# Substitutions in a minibinder against a Lewinellaceae acyltransferase domain protein

The starting design is a 72-residue minibinder with three helices, and it has no well-defined place on its target, a phospholipid/glycerol acyltransferase domain-containing protein from Lewinellaceae. All structures and outcomes here are computed, and none has been tested in the laboratory.

Target sequence: MEVVDHNNGDWPDHCIVAVAPHTSNRDFPYGIYSRPVLGVDIHWVGKESLFKWPMGSILRYLGGVPVVRSRRTNFVQSVAEIFKREKVFRLCIAIEGTRSKVERFKTGFYFIALEAGVPIVLTRWDFGNRKLEFSKPFHPTGNIREDFDFIYRHFDGIKGLVPENSFTYDPAVLDALPEVRQ

Starting binder: NEEEERNMRIAKEFVATVRFYLQLAKLLSERGDEEGAEEIRELAREYVRAAFKFARSSGSERALRYLRRHLG

Predicted structure:
């Protein structure tokens, strides 16, 4: 497995690390694979139950943050507030929302980046070529249609661990994007 | 120095990640997913090779000794 870092270890202190394709639960160990190779502290969130014995302390050491699933707060705003208070925070988000083939990405990561004022590192889990590839920081412009056209093209044709569940870009999906208020 | 401390932090994270993989493989085996367990054990072996490649290319004898002690 090759790690390709277009940042050469010089990452912004605050960013979203948007990953795709995520086609299997077995992809997660490969996400962990990249951390020491990059030399970059990347955080990720998981269900509280994942952080119980025996793996809890190891997973926290590897950047894991337990979250209690709560619907009392706006998730986008809650994450944006973490960026404001933490000196270093690089949040890894799988943008498909499921391991099955999807036609479109979820948009939460984009709105988090806009709200927090942070760039996005677009991360290809290119299992077809045995690569984990990290882009230079992408700065959302607020033109969601143009930004998502770029994002979708970035991930188009990349084969995941389960290739038949990998993403394929159809530009018609841009018509379903939510509006962005300035 | 700062470079040596970074190399040691990276070496320690390689060791922690191998330990995570071995615990995951054990969990998968206990739940009857022996194919998944062996896949993770193979990933662990590849990761150990990556760890030593890192240590040799960094020139850090301290990191190399640490990896030999914990992964060797």
């Amino acid at each position: 497995m090759e790690v390709v870092d277009h940042n050469n270890g010089d990452w912004p202190d605050h960013c979203i690390v948007a990953v795709a394709p995520h086609t299997s639960n077995r992809d997660f160990p490969y996400g962990i694979y990249s951390r020491p190779v990059l030399g970059v502290d990347i955080h990720w969130v998981g269900k509280e139950s994942l952080f119980k014995w025996p793996m809890g302390s190891i997973l926290r050491y590897l950047g894991g943050v337990p979250v209690v699933r709560s619907r009392r707060t706006n998730f986008v705003q809650s994450v944006a507030e973490i960026f404001k208070r933490e000196k270093v925070f690089r949040l890894c988000i799988a943008i498909e929302g499921t391991r099955s083939k999807v036609e479109r990405f979820k948009t939460g990561f984009y709105f988090i980046a806009l709200e927090a004022g942070v760039p996005i590192v677009l991360t290809r889990w290119d299992f077809g070529n045995r690569k984990l590839e990290f882009s230079k920081p992408f700065h959302p412009t607020g033109n969601i249609r143009e930004d998502f056209d770029f994002i979708y093209r970035h991930f188009d044709g990349i084969k995941g661990l389960v290739p038949e569940n990998s993403f394929t870009y159809d530009p018609a999906v841009l018509d379903a994007l939510p509006e962005v208020r300035q | 120095n700062e470079e040596e401390e970074r190399n040691m932090r990276i070496a320690k994270e390689f060791v922690a990640t191998v330990r995570f993989y071995l615990q995951l493989a054990k969990l998968l085996s206990e739940r009857g997913d022996e194919e998944g367990a062996e896949e993770i054990r193979e990933l662990a072996r590849e990761y150990v090779r990556a760890a030593f490649k890192f240590a040799r290319s960094s020139g850090s004898e301290r990191a190399l000794r640490y990896l030999r002690r914990h992964l060797g």

Each round alters the incumbent, the best design so far, and is compared with it. Substituted residues always belong to the binder.

## Round 1: Leu43Phe

Leu43, in helix 2, has no assignable partner while the binder's position is uncertain. What does an aromatic ring do here?

Predicted affinity falls. The variant is also unplaced, so contacts offer no explanation, and leucine stays.

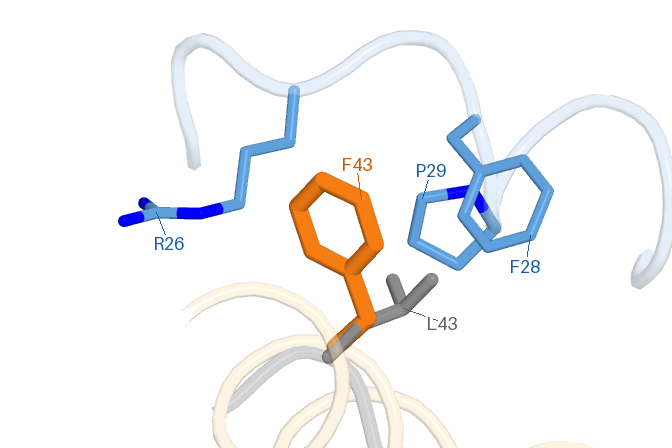
Leu43Phe near target Arg26, Phe28 and Pro29, with the old binder laid onto the new pose, the old side chain gray, the new one orange and target residues blue. Only one of the repeated predictions is pictured each time, with dashes for its possible hydrogen bonds; the discussion ignores those that don't recur across predictions.

## Round 2: Ile10Phe/Glu46Ala

Neither Ile10 in helix 1 nor Glu46 in helix 2 has known partners. What comes of enlarging one and trimming the other?

Computed binding goes down. No reliable pose emerges, the two effects cannot be separated, and both substitutions are dropped.

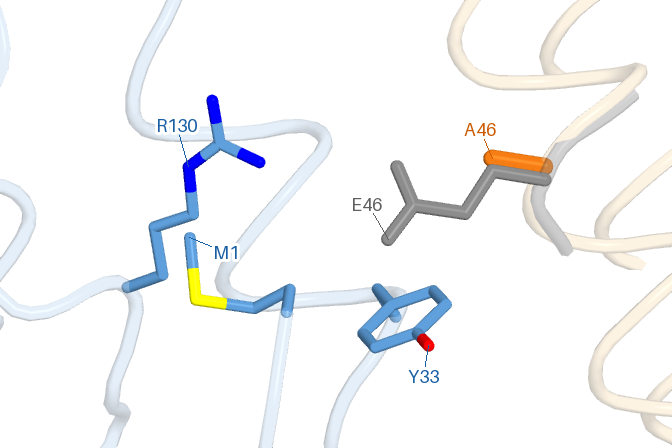
Glu46Ala with target Met1, Tyr33 and Arg130.

## Round 3: Phe20Leu

Phe20, in helix 1, likewise has no established contacts. How does leucine, smaller but still hydrophobic, compare?

The swap is predicted to be harmful. With the binder still unplaced, the cause is unclear, and phenylalanine remains.

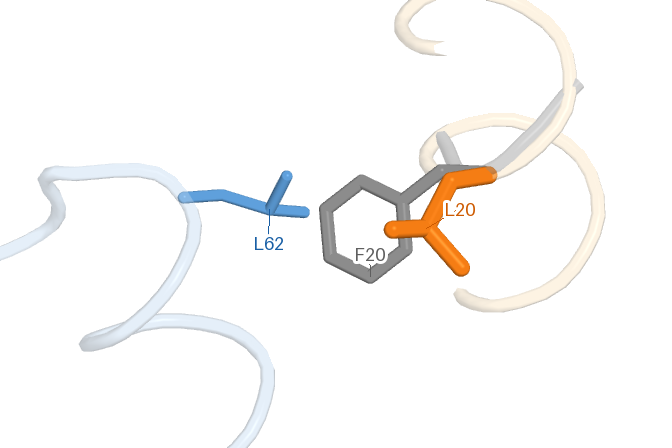
Phe20Leu near target Leu62, with the old binder laid onto the new pose.

## Round 4: Arg9Ser/Phe14Met

These helix 1 residues also lack defined partners. What if one gives up its charge and the other its ring?

Predicted affinity falls, again without a dependable pose to explain it. The starting design remains the incumbent.

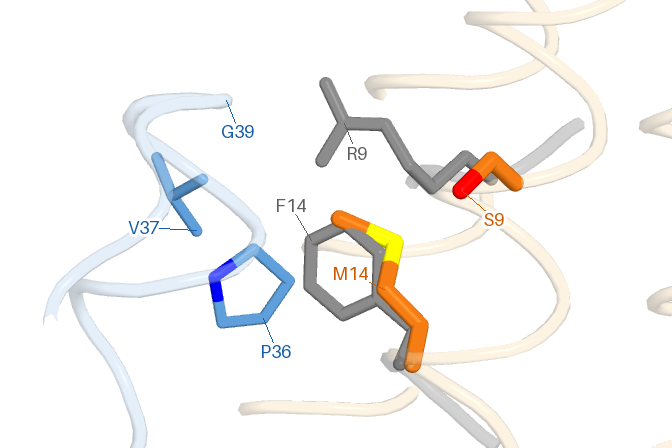
Arg9Ser/Phe14Met with target Pro36, Val37 and Gly39.

## Round 5: Tyr66Glu

Tyr66 lies in helix 3, with no identifiable target contact. What does an acid do in its place?

Computed binding goes up, and this variant becomes the incumbent. The binder now adopts a defined pose, although Glu66 makes no lasting contact with the target. The benefit is presumably indirect, perhaps through the binder's own fold.

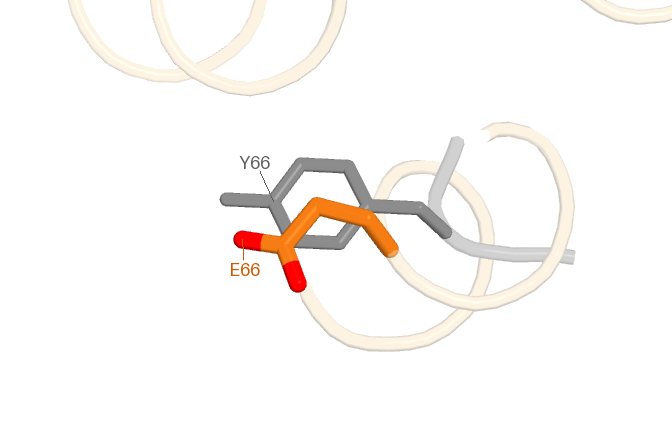
Tyr66Glu, with no target residue close enough to draw.

## Round 6: Tyr21His/Leu28Ala

In helix 1, Tyr21 rests against target Pro29 and hydrogen-bonds to the backbone of target Pro29 and Tyr33, while Leu28 has no regular target partner. What happens when both shrink?

Predicted affinity falls sharply, and the pair is discarded. The pose becomes uncertain. Histidine's shorter reach is a plausible cause, but Leu28Ala could also contribute.

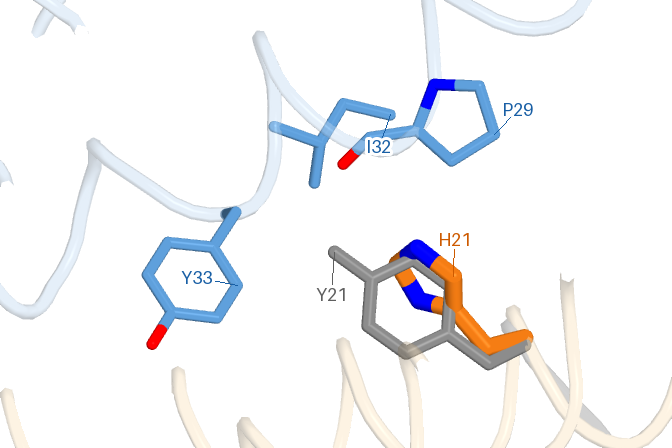
Tyr21His with target Pro29, Ile32 and Tyr33, the variant laid onto the earlier design's pose.

## Round 7: Glu46Asp/Tyr47Phe

In helix 2, Glu46 lies against target Met1 and Tyr33 and hydrogen-bonds to the Met1 backbone. Tyr47 touches target Tyr33 and Pro36 and hydrogen-bonds to the Tyr33 backbone. What follows from shortening the acid and removing the hydroxyl?

Computed binding goes up a great deal, and both are carried forward. Asp46 keeps the Met1 bond and adds one to Tyr33, while Phe47 retains the packing without the backbone bond. Binder Arg6 also gains a hydrogen bond to the backbone of target Gly39. The binder may be seated better overall, but neither substitution can be credited alone.

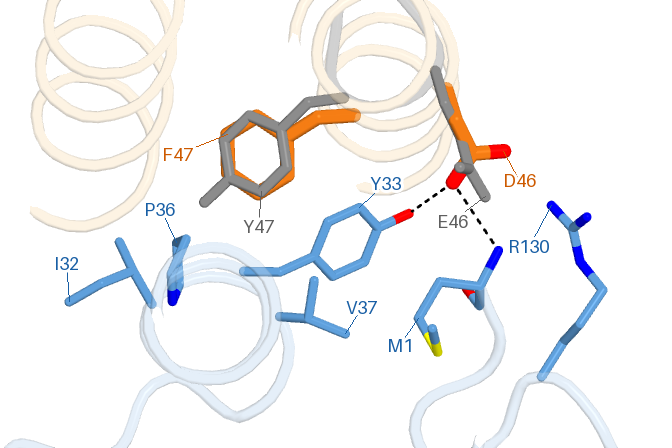
Glu46Asp/Tyr47Phe with target Met1, Ile32, Tyr33, Pro36, Val37 and Arg130.

## Round 8: Ala16Met

Ala16, in helix 1, touches target Tyr61. How does a long, flexible side chain fare here?

It is predicted to be helpful and joins the incumbent. Met16 reaches target Ile58 and Leu62 as well as Tyr61, probably covering hydrophobic surface that alanine is too short to bury.

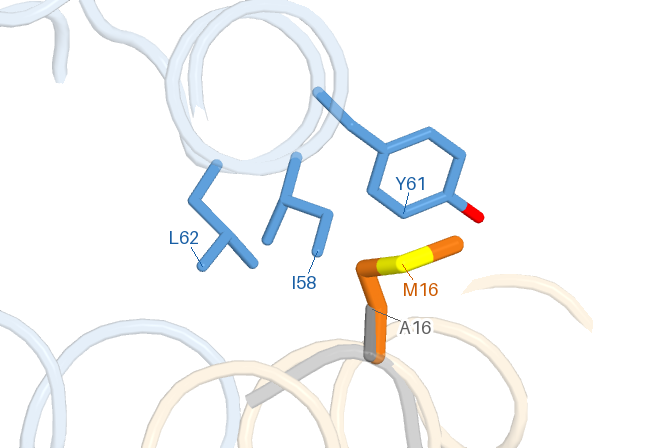
Ala16Met with target Ile58, Tyr61 and Leu62.

## Round 9: Lys12Gln/Gln23Arg

Along helix 1, Lys12 grazes target Tyr61 and Gln23 leans on target Met55. What is the effect of moving a positive charge from position 12 to 23?

Predicted affinity falls steeply, so neither is kept. The binder loses its defined placement. Arginine may sit poorly beside the nonpolar Met55, though the loss of lysine could matter too.

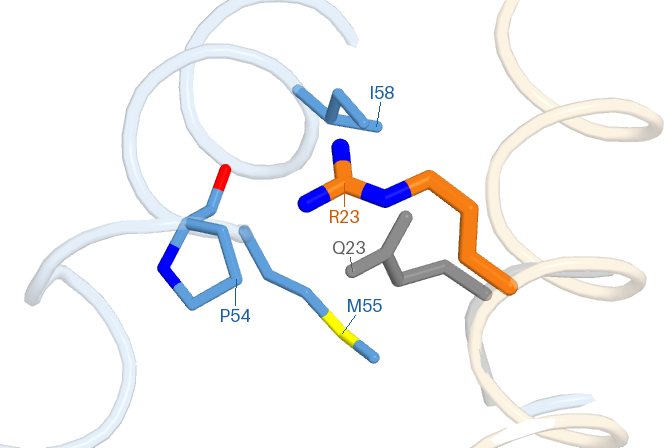
Gln23Arg with target Pro54, Met55 and Ile58, the variant laid onto the earlier design's pose.

## Round 10: Phe20Tyr/Phe47Ile

Phe20 nestles among target Phe28, Ile32, Met55, Leu59 and Leu62, and Phe47 lies against target Tyr33 and Pro36. What do a hydroxyl on the first and a branched chain at the second bring?

The pair is predicted to be very harmful and is dropped. No clear pose survives. Burying a hydroxyl among hydrophobic residues is likely costly, and isoleucine is less suited to a helix, but their shares are unknown.

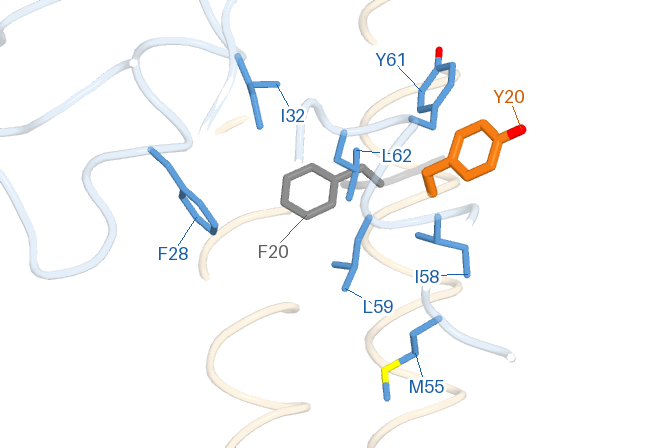
Phe20Tyr with target Phe28, Ile32, Met55, Ile58, Leu59, Tyr61 and Leu62.

## Round 11: Met16Ala/Phe47Asp

Met16 covers target Ile58, Tyr61 and Leu62, while Phe47 meets target Tyr33 and Pro36. What if alanine returns at 16 and an acid enters at 47?

Computed binding goes far down, and the incumbent stands. The variant cannot be placed reliably. Undoing round 8 probably accounts for some of this, and a charge against a largely nonpolar surface may add to it.

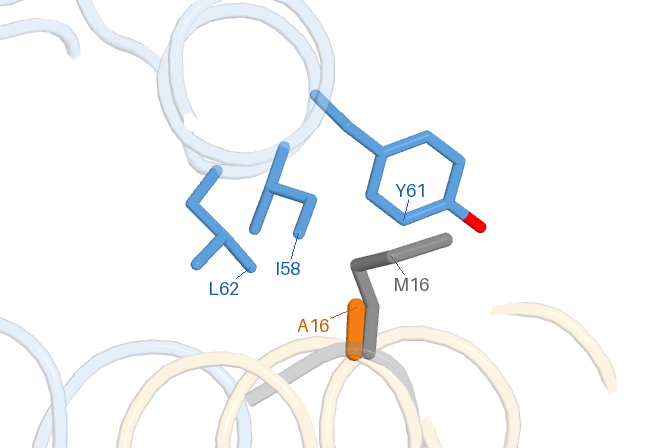
Met16Ala with target Ile58, Tyr61 and Leu62, the variant laid onto the earlier design's pose.

## Round 12: Tyr21His

Tyr21 still touches target Pro29 and bonds to the backbone of target Pro29 and Tyr33. What does histidine do as the only substitution?

Predicted affinity falls a long way, and tyrosine stays. His21 keeps the Pro29 bond and touches Pro29 and Ile32, but misses the Tyr33 backbone. The bonds from binder Arg6 to target Gly39 and binder Asp46 to target Tyr33 also vanish. Tyrosine's reach seems to hold the wider interface in position, which would fit round 6 too.

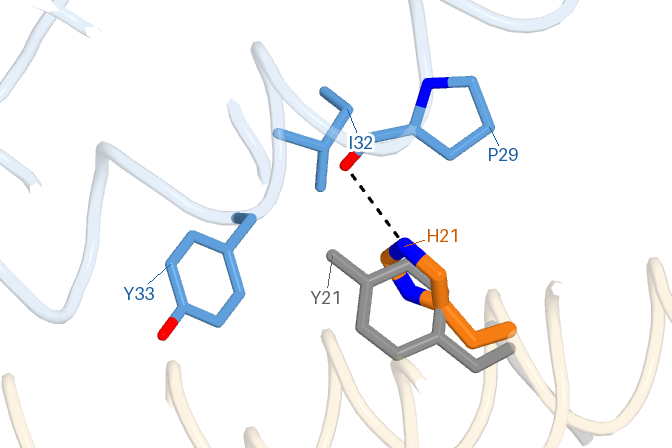
Tyr21His with target Pro29, Ile32 and Tyr33.

## Round 13: Phe47Ala

Phe47 sits against target Tyr33 and Pro36. What happens with only a methyl group left?

Computed binding goes up, giving a new incumbent. Ala47 touches only Tyr33, binder Ile10 loses its contact with target Pro36, and binder Asp46 loses its bond to Tyr33. These losses do not explain the gain. Alanine may relieve crowding or steady helix 2, which isoleucine and aspartate would do less well.

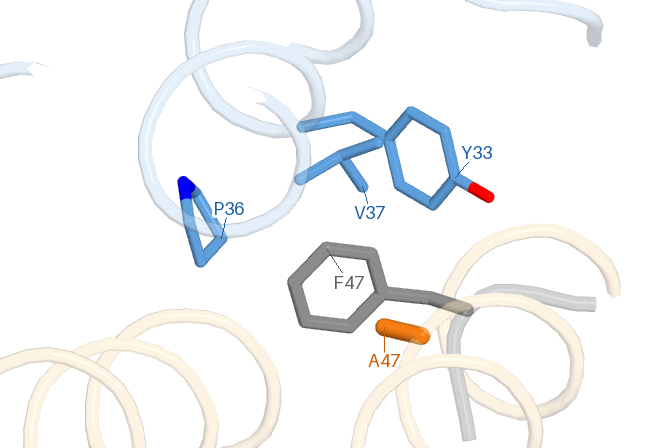
Phe47Ala with target Tyr33, Pro36 and Val37.

## Round 14: Arg9Glu

Arg9, in helix 1, only brushes target Tyr61. How much does reversing its charge matter?

The reversal is predicted to be strongly harmful and is discarded. Glu9 has no persistent target contact, and the pose shifts. So light a lost contact explains little. Arginine may instead support the helix by offsetting the binder's nearby Glu5 and Glu13.

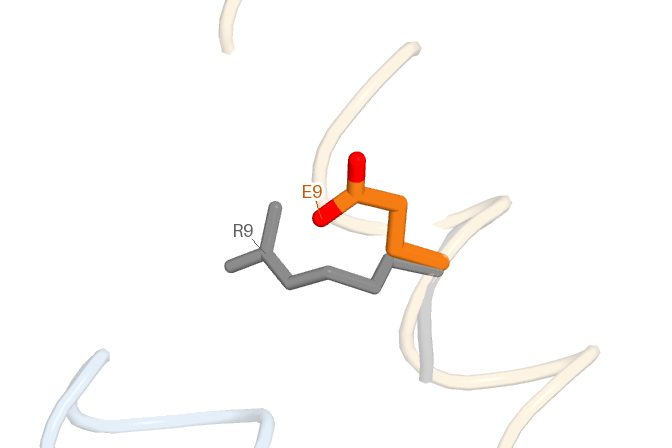
Arg9Glu, with the old binder laid onto the new pose and no target residue close enough to draw.

## Round 15: Glu39Lys

Binder Glu39, in helix 2, forms a salt bridge with target Arg26 and a hydrogen bond with target Tyr30. What does lysine do here?

Predicted affinity falls heavily, so glutamate remains. The pose is no longer defined, probably because attraction to Arg26 has turned into repulsion.

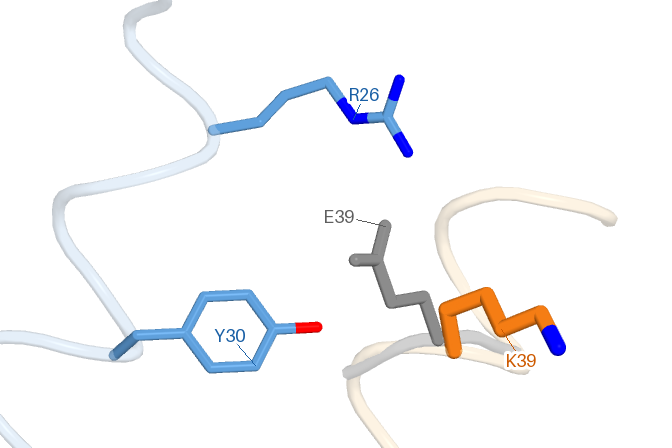
Glu39Lys with target Arg26 and Tyr30, the variant laid onto the earlier design's pose.

## Round 16: Phe14Met

Phe14 lies over target Pro36 and Val37. How does methionine perform without the accompanying substitution of round 4?

Computed binding goes down markedly, and the variant is set aside. Its placement is uncertain. A flexible chain may be a poor replacement for a flat, rigid ring against these residues.

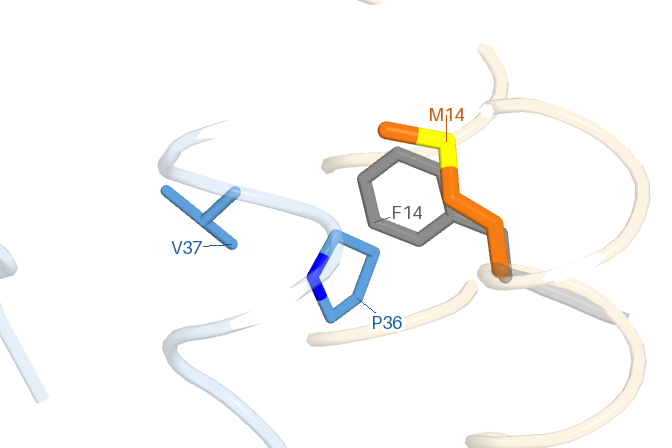
Phe14Met with target Pro36 and Val37, the variant laid onto the earlier design's pose.

## Round 17: Phe14Leu

With Phe14 still on target Pro36 and Val37, what about branched leucine?

Predicted affinity falls substantially, and phenylalanine is retained. Leu14 touches Pro36 but not Val37, and binder Arg6 loses its bond to the target Gly39 backbone. Together with methionine, this suggests that the ring's size and shape matter beyond hydrophobicity alone.

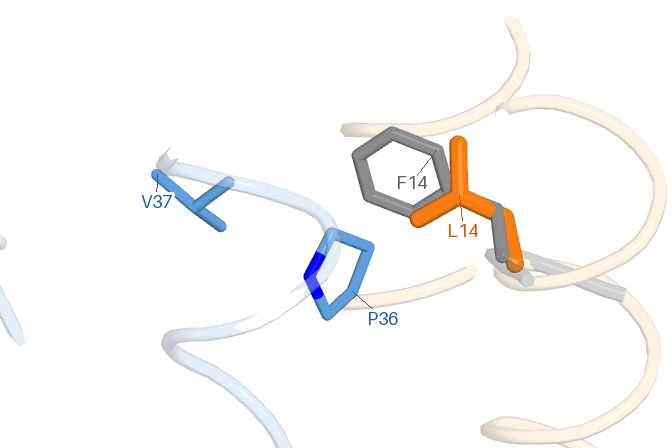
Phe14Leu with target Pro36 and Val37.

## Round 18: Glu13Tyr

Glu13, in helix 1, contacts target Arg35, Pro36 and Leu62 and forms a salt bridge with Arg35. What comes of trading its charge for a ring?

The trade is predicted to be very harmful and is not kept. Tyr13 touches target Pro36, Asp41 and Tyr61, but the new packing apparently cannot make up for the salt bridge.

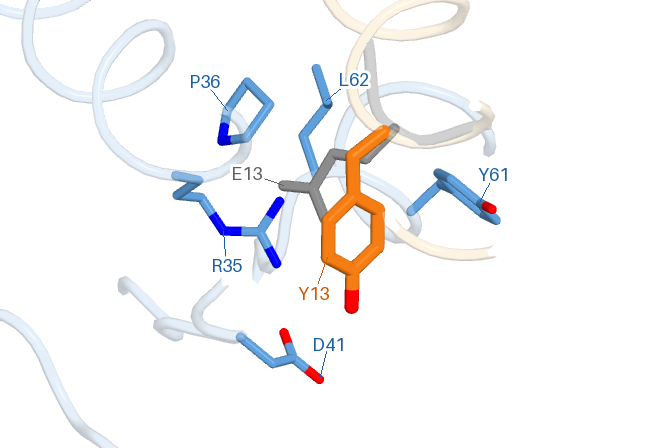
Glu13Tyr with target Arg35, Pro36, Asp41, Tyr61 and Leu62.

## The final design

The best design is the incumbent from round 13, which differs from the start by Ala16Met/Glu46Asp/Tyr47Ala/Tyr66Glu. Its predicted affinity is far higher, and its interface is modelled with confidence.

Final binder: NEEEERNMRIAKEFVMTVRFYLQLAKLLSERGDEEGAEEIRELARDAVRAAFKFARSSGSERALRELRRHLG

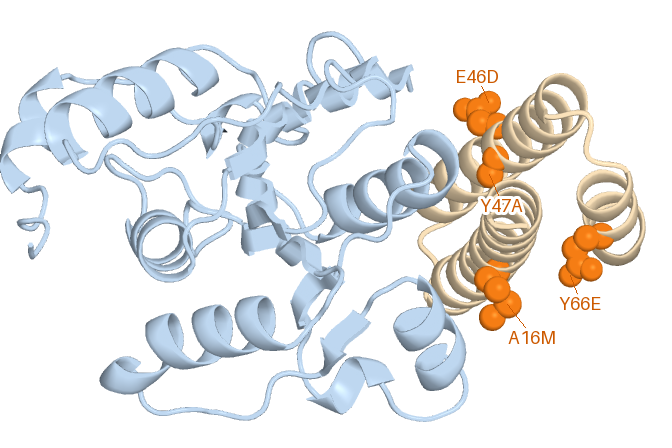
The whole final complex, with the target pale blue, the binder pale orange and side chains that differ from the start as orange spheres.

## What this target wants from a binder

The predictions favor hydrophobic contact from binder helix 1 across a mostly helical site. Phe20 sits among target Phe28, Ile32, Met55, Leu59 and Leu62, the long Met16 covers Ile58, Tyr61 and Leu62, and Phe14 supplies a ring over Pro36 and Val37. From helix 2, binder Ile40 and Leu43 add packing around target Pro29.

They also favor specific polar partners: acids at binder positions 13 and 39 for target Arg35 and Arg26, and tyrosine at 21 to reach the backbone of target Pro29 and Tyr33. Alanine is preferred to phenylalanine at 47, and Arg9 and Glu66 are favored despite little or no target contact. Asp46 is less certain, since it arrived as part of a pair.

The predictions argue against charge reversal at 9 or 39, tyrosine at 13, histidine at 21, and methionine or leucine at 14. More tentatively, they discourage polar groups at 20 and a positive charge at 23.